# A minibinder against a nuclear transport factor 2 family protein

The starting design was a 70-residue minibinder that sat with its second and third helices against a nuclear transport factor 2 family protein from Rhodobacterales. All structures and binding effects described here were computed; none were measured.

Target sequence: MGPTPAAAQQVLATYYAMLADHDLYNSRGQPLGDFCAVLQQDRANFHRFGRRHPSDQFDPIFTSREARARIPSICYMASGDAALPNQLARYGSVFVYVEIIGQNGWPTGVIVHQGAG

Starting design: MSAEEEVEEFAEERLKEISNSKELLEAYYELADKLIKAGAWAYILKAYAIYQKALEKIRRAERGESNGSN

In silico complex, binder last:
Amino acid sequence: MGPTPAAAQQVLATYYAMLADHDLYNSRGQPLGDFCAVLQQDRANFHRFGRRHPSDQFDPIFTSREARARIPSICYMASGDAALPNQLARYGSVFVYVEIIGQNGWPTGVIVHQGAG
Amino acid sequence: MSAEEEVEEFAEERLKEISNSKELLEAYYELADKLIKAGAWAYILKAYAIYQKALEKIRRAERGESNGSN
């Protein structure tokens, strides 16, 4: 381990996911109004509940509740605009490509791109 | 048991008991949960690399391919 600048970031993992169906609601059946909360719910459905869409991919980071709890605070759209949230709101689904960024396995960013199809 | 020992036990002992991808994934989930709860995030990617190598070995065996077979 050489010098460790605080800003050194690595891609820890990437995955594709369909945000749809059960991803749109919390466990109490209430709709989630925040895109990043939906992203968190998708990983809980994938890893904890085994509720997966055919195009959903595994990721090695958000396997536990503690790891998933970080998603809402570090998630952002790569484009910086609302295109993906608007598509999700309008059509009830959106296909995304997700980059998990961090240091030494610690996730510090979850960057959401439109999925390439 | 330390995070390093948990990963070594996974690689050297636990994998010997695993014969299919479902069991392998369950074992990875258990290990990852222990590492994260211990704050040992630096070991997650190492654990995942071990998981991926084991998964490839299982898939090759399912196709009739094997390193060191014959």

On binder helix 2, Leu25, Tyr28 and Tyr29 gathered around the target's Phe58, while Asp33 and Lys37 lay near the target's Glu66. On helix 3, Trp41 and Ala42 met the target's Asn104 to Pro107 segment, Leu45 rested on its Leu12, and Tyr48 lay against its Phe58 and Pro60. Each step made one substitution in the best design so far and was judged against that design. Only improvements were carried forward.

## The contact faces of helices 2 and 3

Step 1. Predicted binding with L45K worsened sharply. The binder's Leu45 had rested on Leu12, in a target strand, and with lysine there no reliable pose emerged. Two leucines shield each other from water, so putting a charge in that contact probably carried a heavy cost.

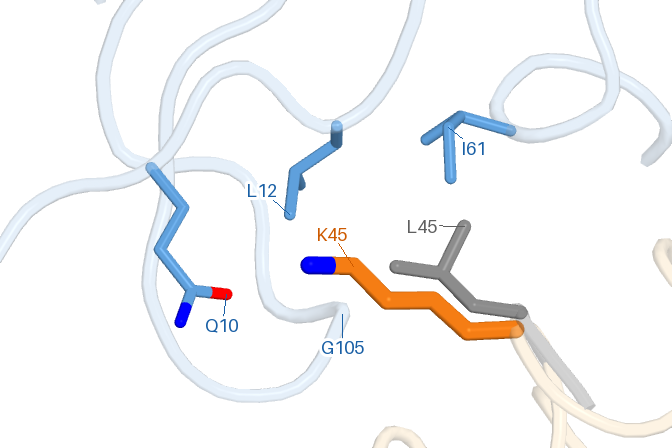
L45K laid onto the earlier pose near target Gln10, Leu12, Ile61 and Gly105, with the old side chain gray, the new one orange and target residues blue. The close-ups each come from a single predicted structure, whose polar contacts are dashed; the text follows the consensus of the predictions, so the two can differ.

Step 2. Next came K37D, and modelled binding was far weaker. The binder's Lys37 had lain against the target's Glu66, whereas the aspartate variant could not be placed with confidence. Exchanging a positive side chain for a negative one beside a glutamate plausibly turned attraction into repulsion.

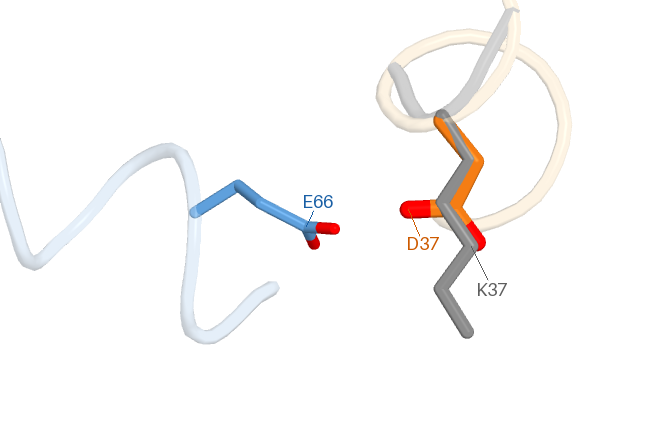
K37D laid onto the earlier pose, beside target Glu66.

Step 3. After L25A, the expected affinity for the target was much lower. The binder's Leu25 had leaned on Phe58, an aromatic residue in a target loop. Alanine's single methyl group probably left too much of that ring uncovered, and the variant had no well-defined binding position.

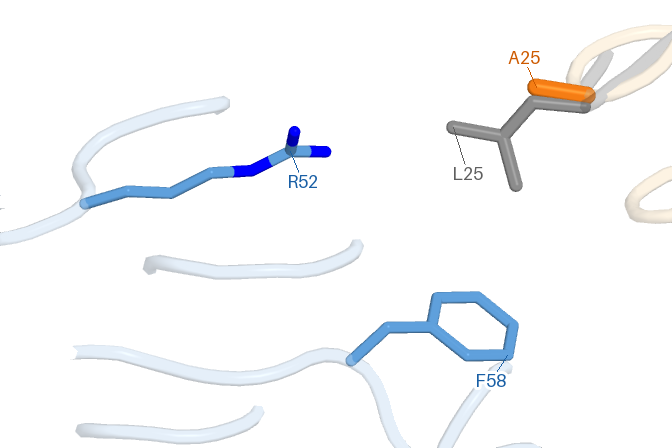
L25A overlaid on the earlier pose, with target Arg52 and Phe58.

Step 4. I36R was tried, and binding dropped steeply, per the model. The binder's Ile36 had only grazed the target's Ile61, Thr63, Ser64, Glu66 and Ala67, yet arginine left the complex without a dependable pose. A position with so many neighbours may have had no place for a long, charged side chain.

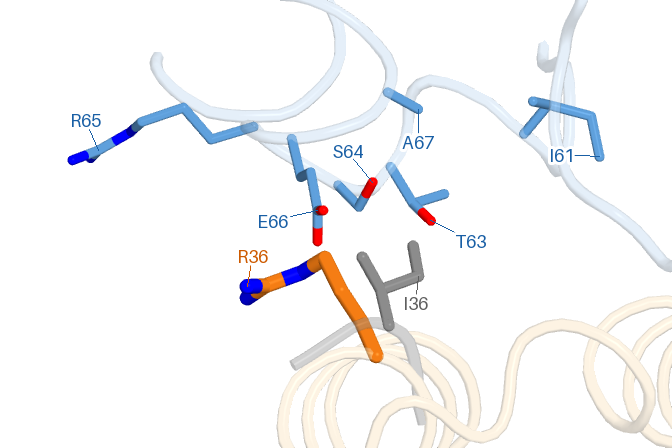
I36R among target Ile61 and Thr63 through Ala67.

Step 5. Computed binding with K37P worsened greatly. The binder lost the lysine that had met the target's Glu66, and no convincing pose remained. Proline also lacks the backbone amide hydrogen that helical hydrogen bonding needs, so it may have distorted helix 2. The starting design was still the best design so far.

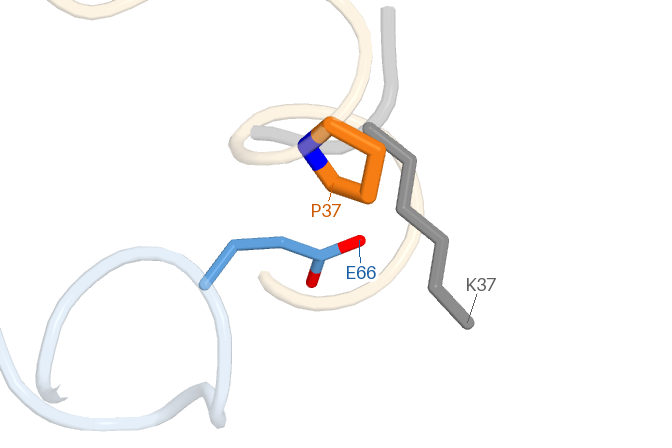
K37P laid onto the earlier pose, next to target Glu66.

## Binder positions 22 and 42

Step 6. For K22E, the prediction was better binding, and the substitution was kept. Neither lysine nor glutamate at this helix 2 position made a lasting contact with the target, so the contacts did not explain the gain. An effect on the binder's helix stability or overall charge was possible.

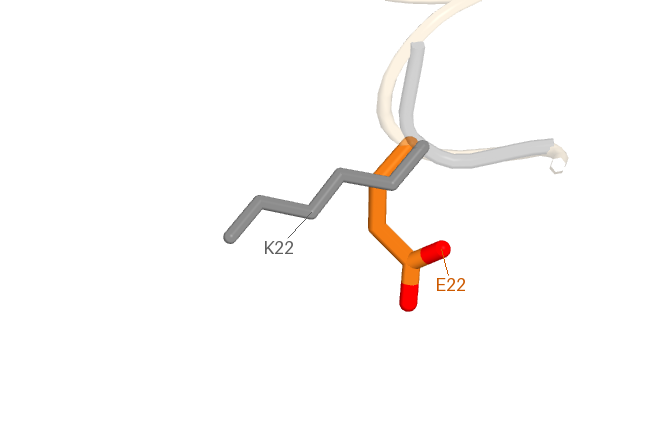
K22E on the binder, with no target residue near enough to draw.

Step 7. After A42Q, the predicted affinity was higher, and the substitution joined K22E in the best design so far. Both alanine and glutamine made a backbone-to-backbone hydrogen bond with the target's Asn104, a bond that needs no particular side chain. No new contact appeared at this step to account for the improvement.

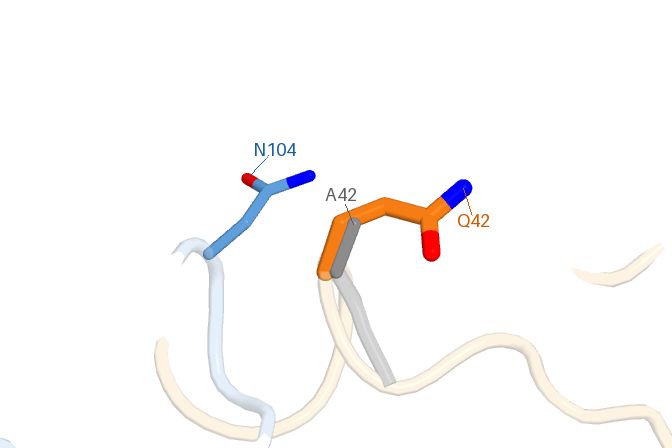
A42Q beside target Asn104.

## Helix 2 opposite the target's Thr63 and Glu66

Step 8. K37L was tried, and modelled binding dropped. By now the binder's Lys37 only brushed the target's Glu66, as did the leucine, but the binder's Tyr28 lost its packing on the target's Pro60. Charges interact without close packing, so lysine may have been supplying an attraction that leucine could not.

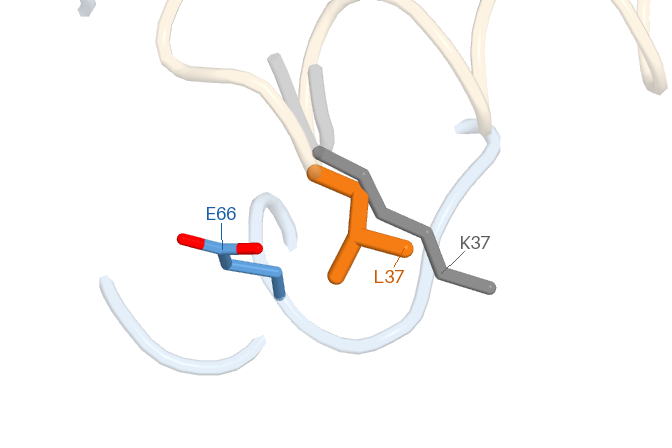
K37L beside target Glu66.

Step 9. Predicted binding with A32V worsened severely. Both the old and new binder residues made only glancing contact with the target's Thr63, but the binder's Tyr28 again came off the target's Pro60. Valine is bulkier than alanine and less suited to a helix, and it may have disturbed the tyrosine one turn away.

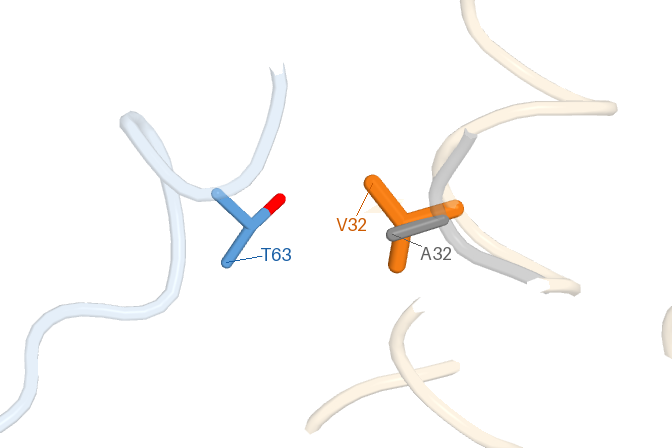
A32V beside target Thr63.

Step 10. K37P came up again, now alongside K22E+A42Q, and computed binding was far worse. Where the binder's lysine had lightly touched the target's Glu66, proline gave no trustworthy pose. The two retained substitutions apparently could not offset the lost charge and the likely strain on the helix.

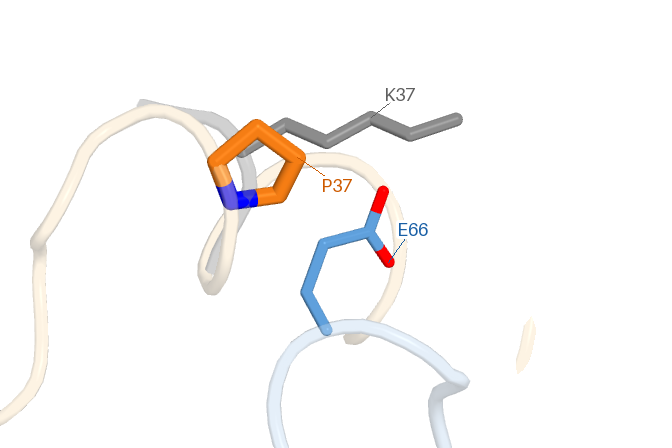
K37P overlaid on the earlier design's pose, with target Glu66.

## Around the target's Phe58, Ala67 and Trp106

Step 11. After Y28E, the modelled affinity was much lower. The binder's Tyr28 had packed against the target's Phe58 and Pro60 and hydrogen-bonded to the Pro60 backbone; glutamate kept only the Phe58 contact. The pose shifted, bringing binder Leu25 onto target Phe46, while binder Trp41 gained target Asn104 but lost Ala67, Trp106 and Pro107. The tyrosine seemed to help position both helices.

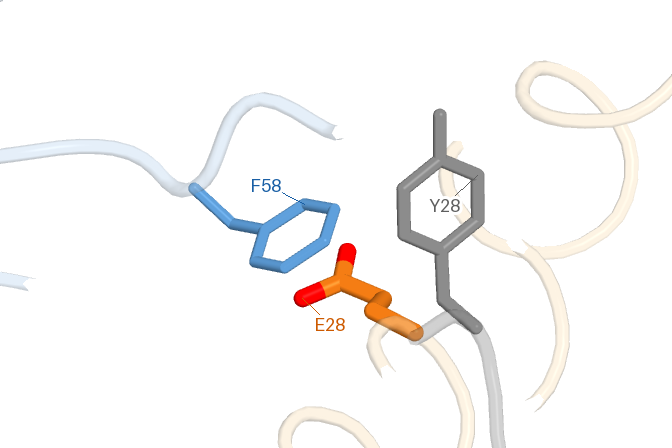
Y28E near target Phe58, with the old binder laid onto the new pose.

Step 12. W41I was tried, and binding fell a long way, per the model. The binder's Trp41 had spanned the target's Ala67, Gly105, Trp106 and Pro107, and with isoleucine the binder's placement became uncertain. Being hydrophobic was apparently not enough: a compact, branched side chain cannot cover the area of a flat indole ring.

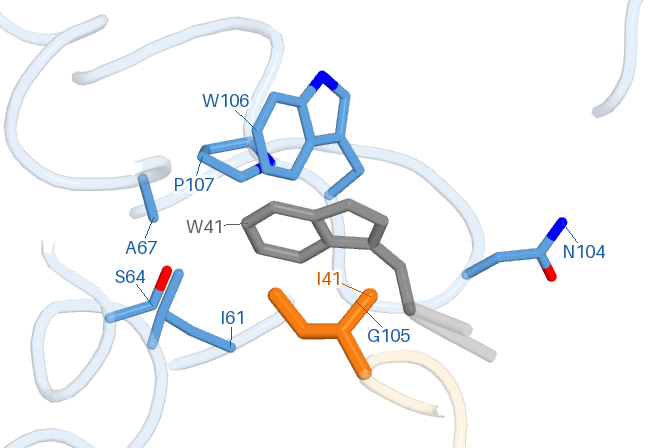
W41I with target Ile61, Ser64, Ala67 and Asn104 through Pro107.

Step 13. Expected binding with Y28S worsened greatly. Serine still touched the target's Phe58 but lost both the packing and the hydrogen bond at Pro60. The pose slid again, with the same contact changes at binder Leu25 and Trp41, and binder Leu45 now met target Val11. Since a neutral replacement behaved like a charged one, the missing tyrosine was the likelier cause in both.

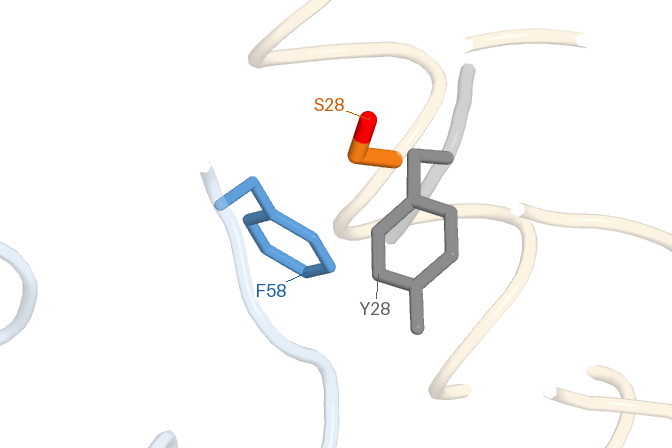
Y28S near target Phe58, with the old binder overlaid on the new pose.

Step 14. In the case of I36M, predicted binding held about level, and the substitution was not kept. The binder's Ile36, which by then sat against the target's Glu66, gave way to a methionine that lay on the target's Ile61 and Ala67. The flexible, nonpolar chain seemed to trade one contact for others of similar worth.

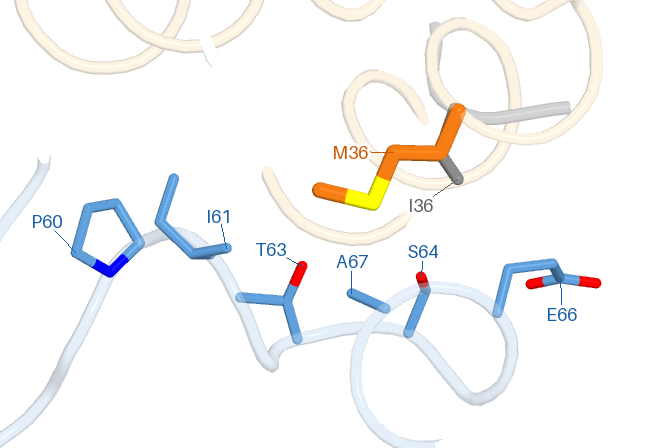
I36M among target Pro60, Ile61, Thr63, Ser64, Glu66 and Ala67.

Step 15. After Y29S, the computed affinity was far lower. The binder's Tyr29 had hydrogen-bonded to the target's His47 and nestled against His47, Phe58 and Thr63; the serine variant found no reliable pose. Serine also carries a hydroxyl, but it probably lacked the reach and the surface that the ring had provided.

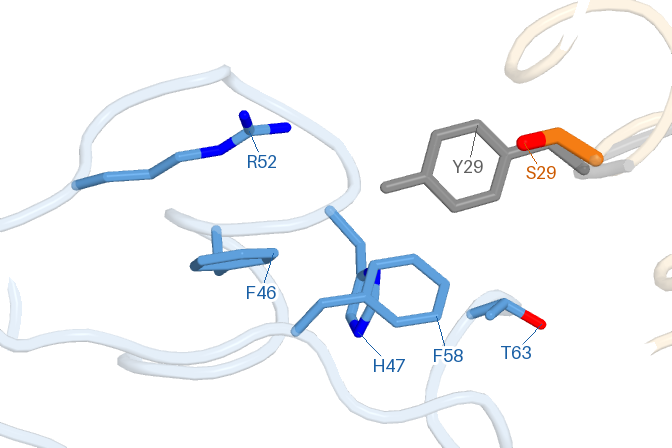
Y29S laid onto the earlier pose, with target Phe46, His47, Arg52, Phe58 and Thr63.

Step 16. W41T was tried, and modelled binding dropped. Of the tryptophan's partners on the target, threonine kept only Trp106, though it added a hydrogen bond to the Asn104 backbone. Binder Ile36 also gained packing on target Trp106, and binder Gln42 on target Asn104. These contacts may explain why threonine cost less than isoleucine, without making up for the ring.

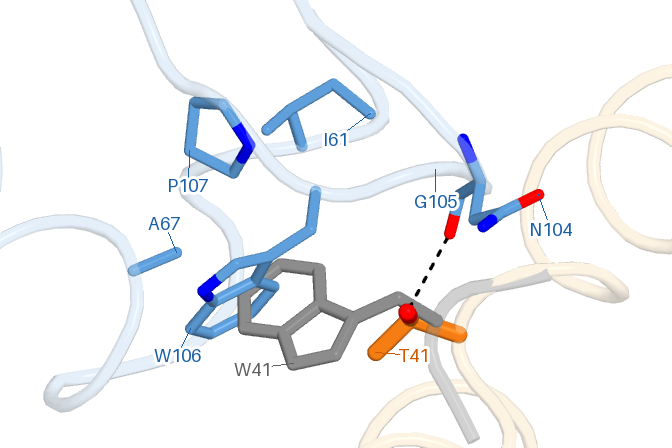
W41T with target Ile61, Ala67 and Asn104 through Pro107.

## Facing the target's Ser64, Glu66 and Leu12

Step 17. Predicted binding with I36V improved, and the substitution was carried forward. The binder's Val36 kept the isoleucine's contact with the target's Glu66 and added Ala67. Taken with the arginine and methionine results, this suggested a site that tolerated nonpolar side chains and let a compact one settle most closely.

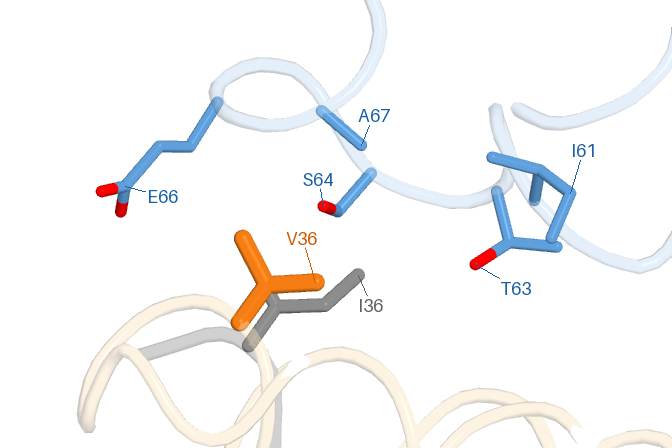
I36V among target Ile61, Thr63, Ser64, Glu66 and Ala67.

Step 18. D33H followed, and computed binding stayed about the same, so aspartate remained. The binder's Asp33 now rested on the target's Ser64; histidine kept that contact and added a hydrogen bond to the target's Glu66. Polar groups give up bonds to water when they pair, which may be why the new bond brought no clear gain.

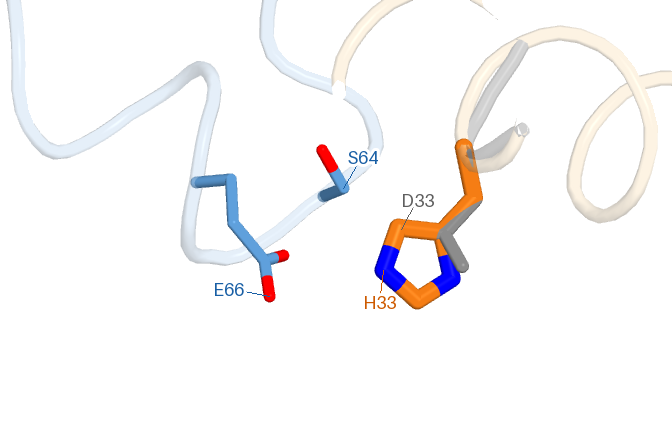
D33H beside target Ser64 and Glu66.

Step 19. After L45F, the expected affinity was much lower. Phenylalanine preserved the leucine's contact with the target's Leu12 and also reached Gly105, so the contacts alone did not explain the loss. With lysine also faring badly, the site seemed to need both leucine's nonpolar character and its shape.

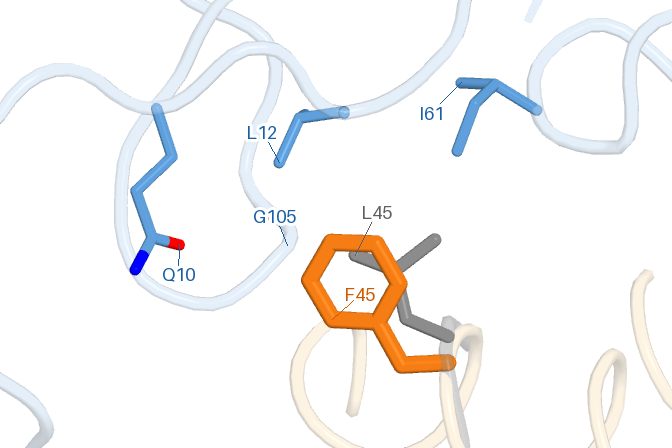
L45F with target Gln10, Leu12, Ile61 and Gly105.

## The interface as a whole

The best design overall carried K22E+I36V+A42Q. It was predicted to bind far better than the start, with a confidently modelled interface in which the binder's Gln42 packed against the target's Asn104 as well as bonding to its backbone.

Final design: MSAEEEVEEFAEERLKEISNSEELLEAYYELADKLVKAGAWQYILKAYAIYQKALEKIRRAERGESNGSN

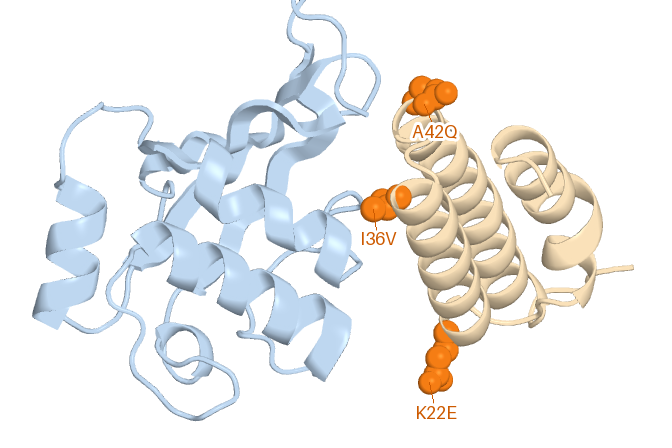
The final complex, with the target pale blue, the binder pale orange and side chains that differ from the start as orange spheres.

The predictions favored a binder that held two patches of this target with aromatic and other hydrophobic side chains. Around the target's Phe58, that meant leucine at binder position 25 and tyrosines at 28 and 29, which combined ring packing with hydrogen bonds to the target's Pro60 backbone and His47, respectively. The binder's Tyr48 shared this patch but was never varied. At the other patch, they favored tryptophan at binder position 41, across the target's Ala67 and Gly105 to Pro107, and leucine at 45, against the target's Leu12.

Elsewhere on the binder, the predictions preferred a small alanine at 32, a compact valine at 36 and a positive lysine at 37, near the target's Glu66. Glutamine at 42 and glutamate at 22 helped for less clear reasons, and position 33 accepted aspartate or histidine. The changes to avoid, by these predictions, were smaller side chains at 25, 28, 29 or 41, extra bulk at 32 or 45, a positive charge at 36 or 45, and loss of the lysine at 37, especially to aspartate or proline.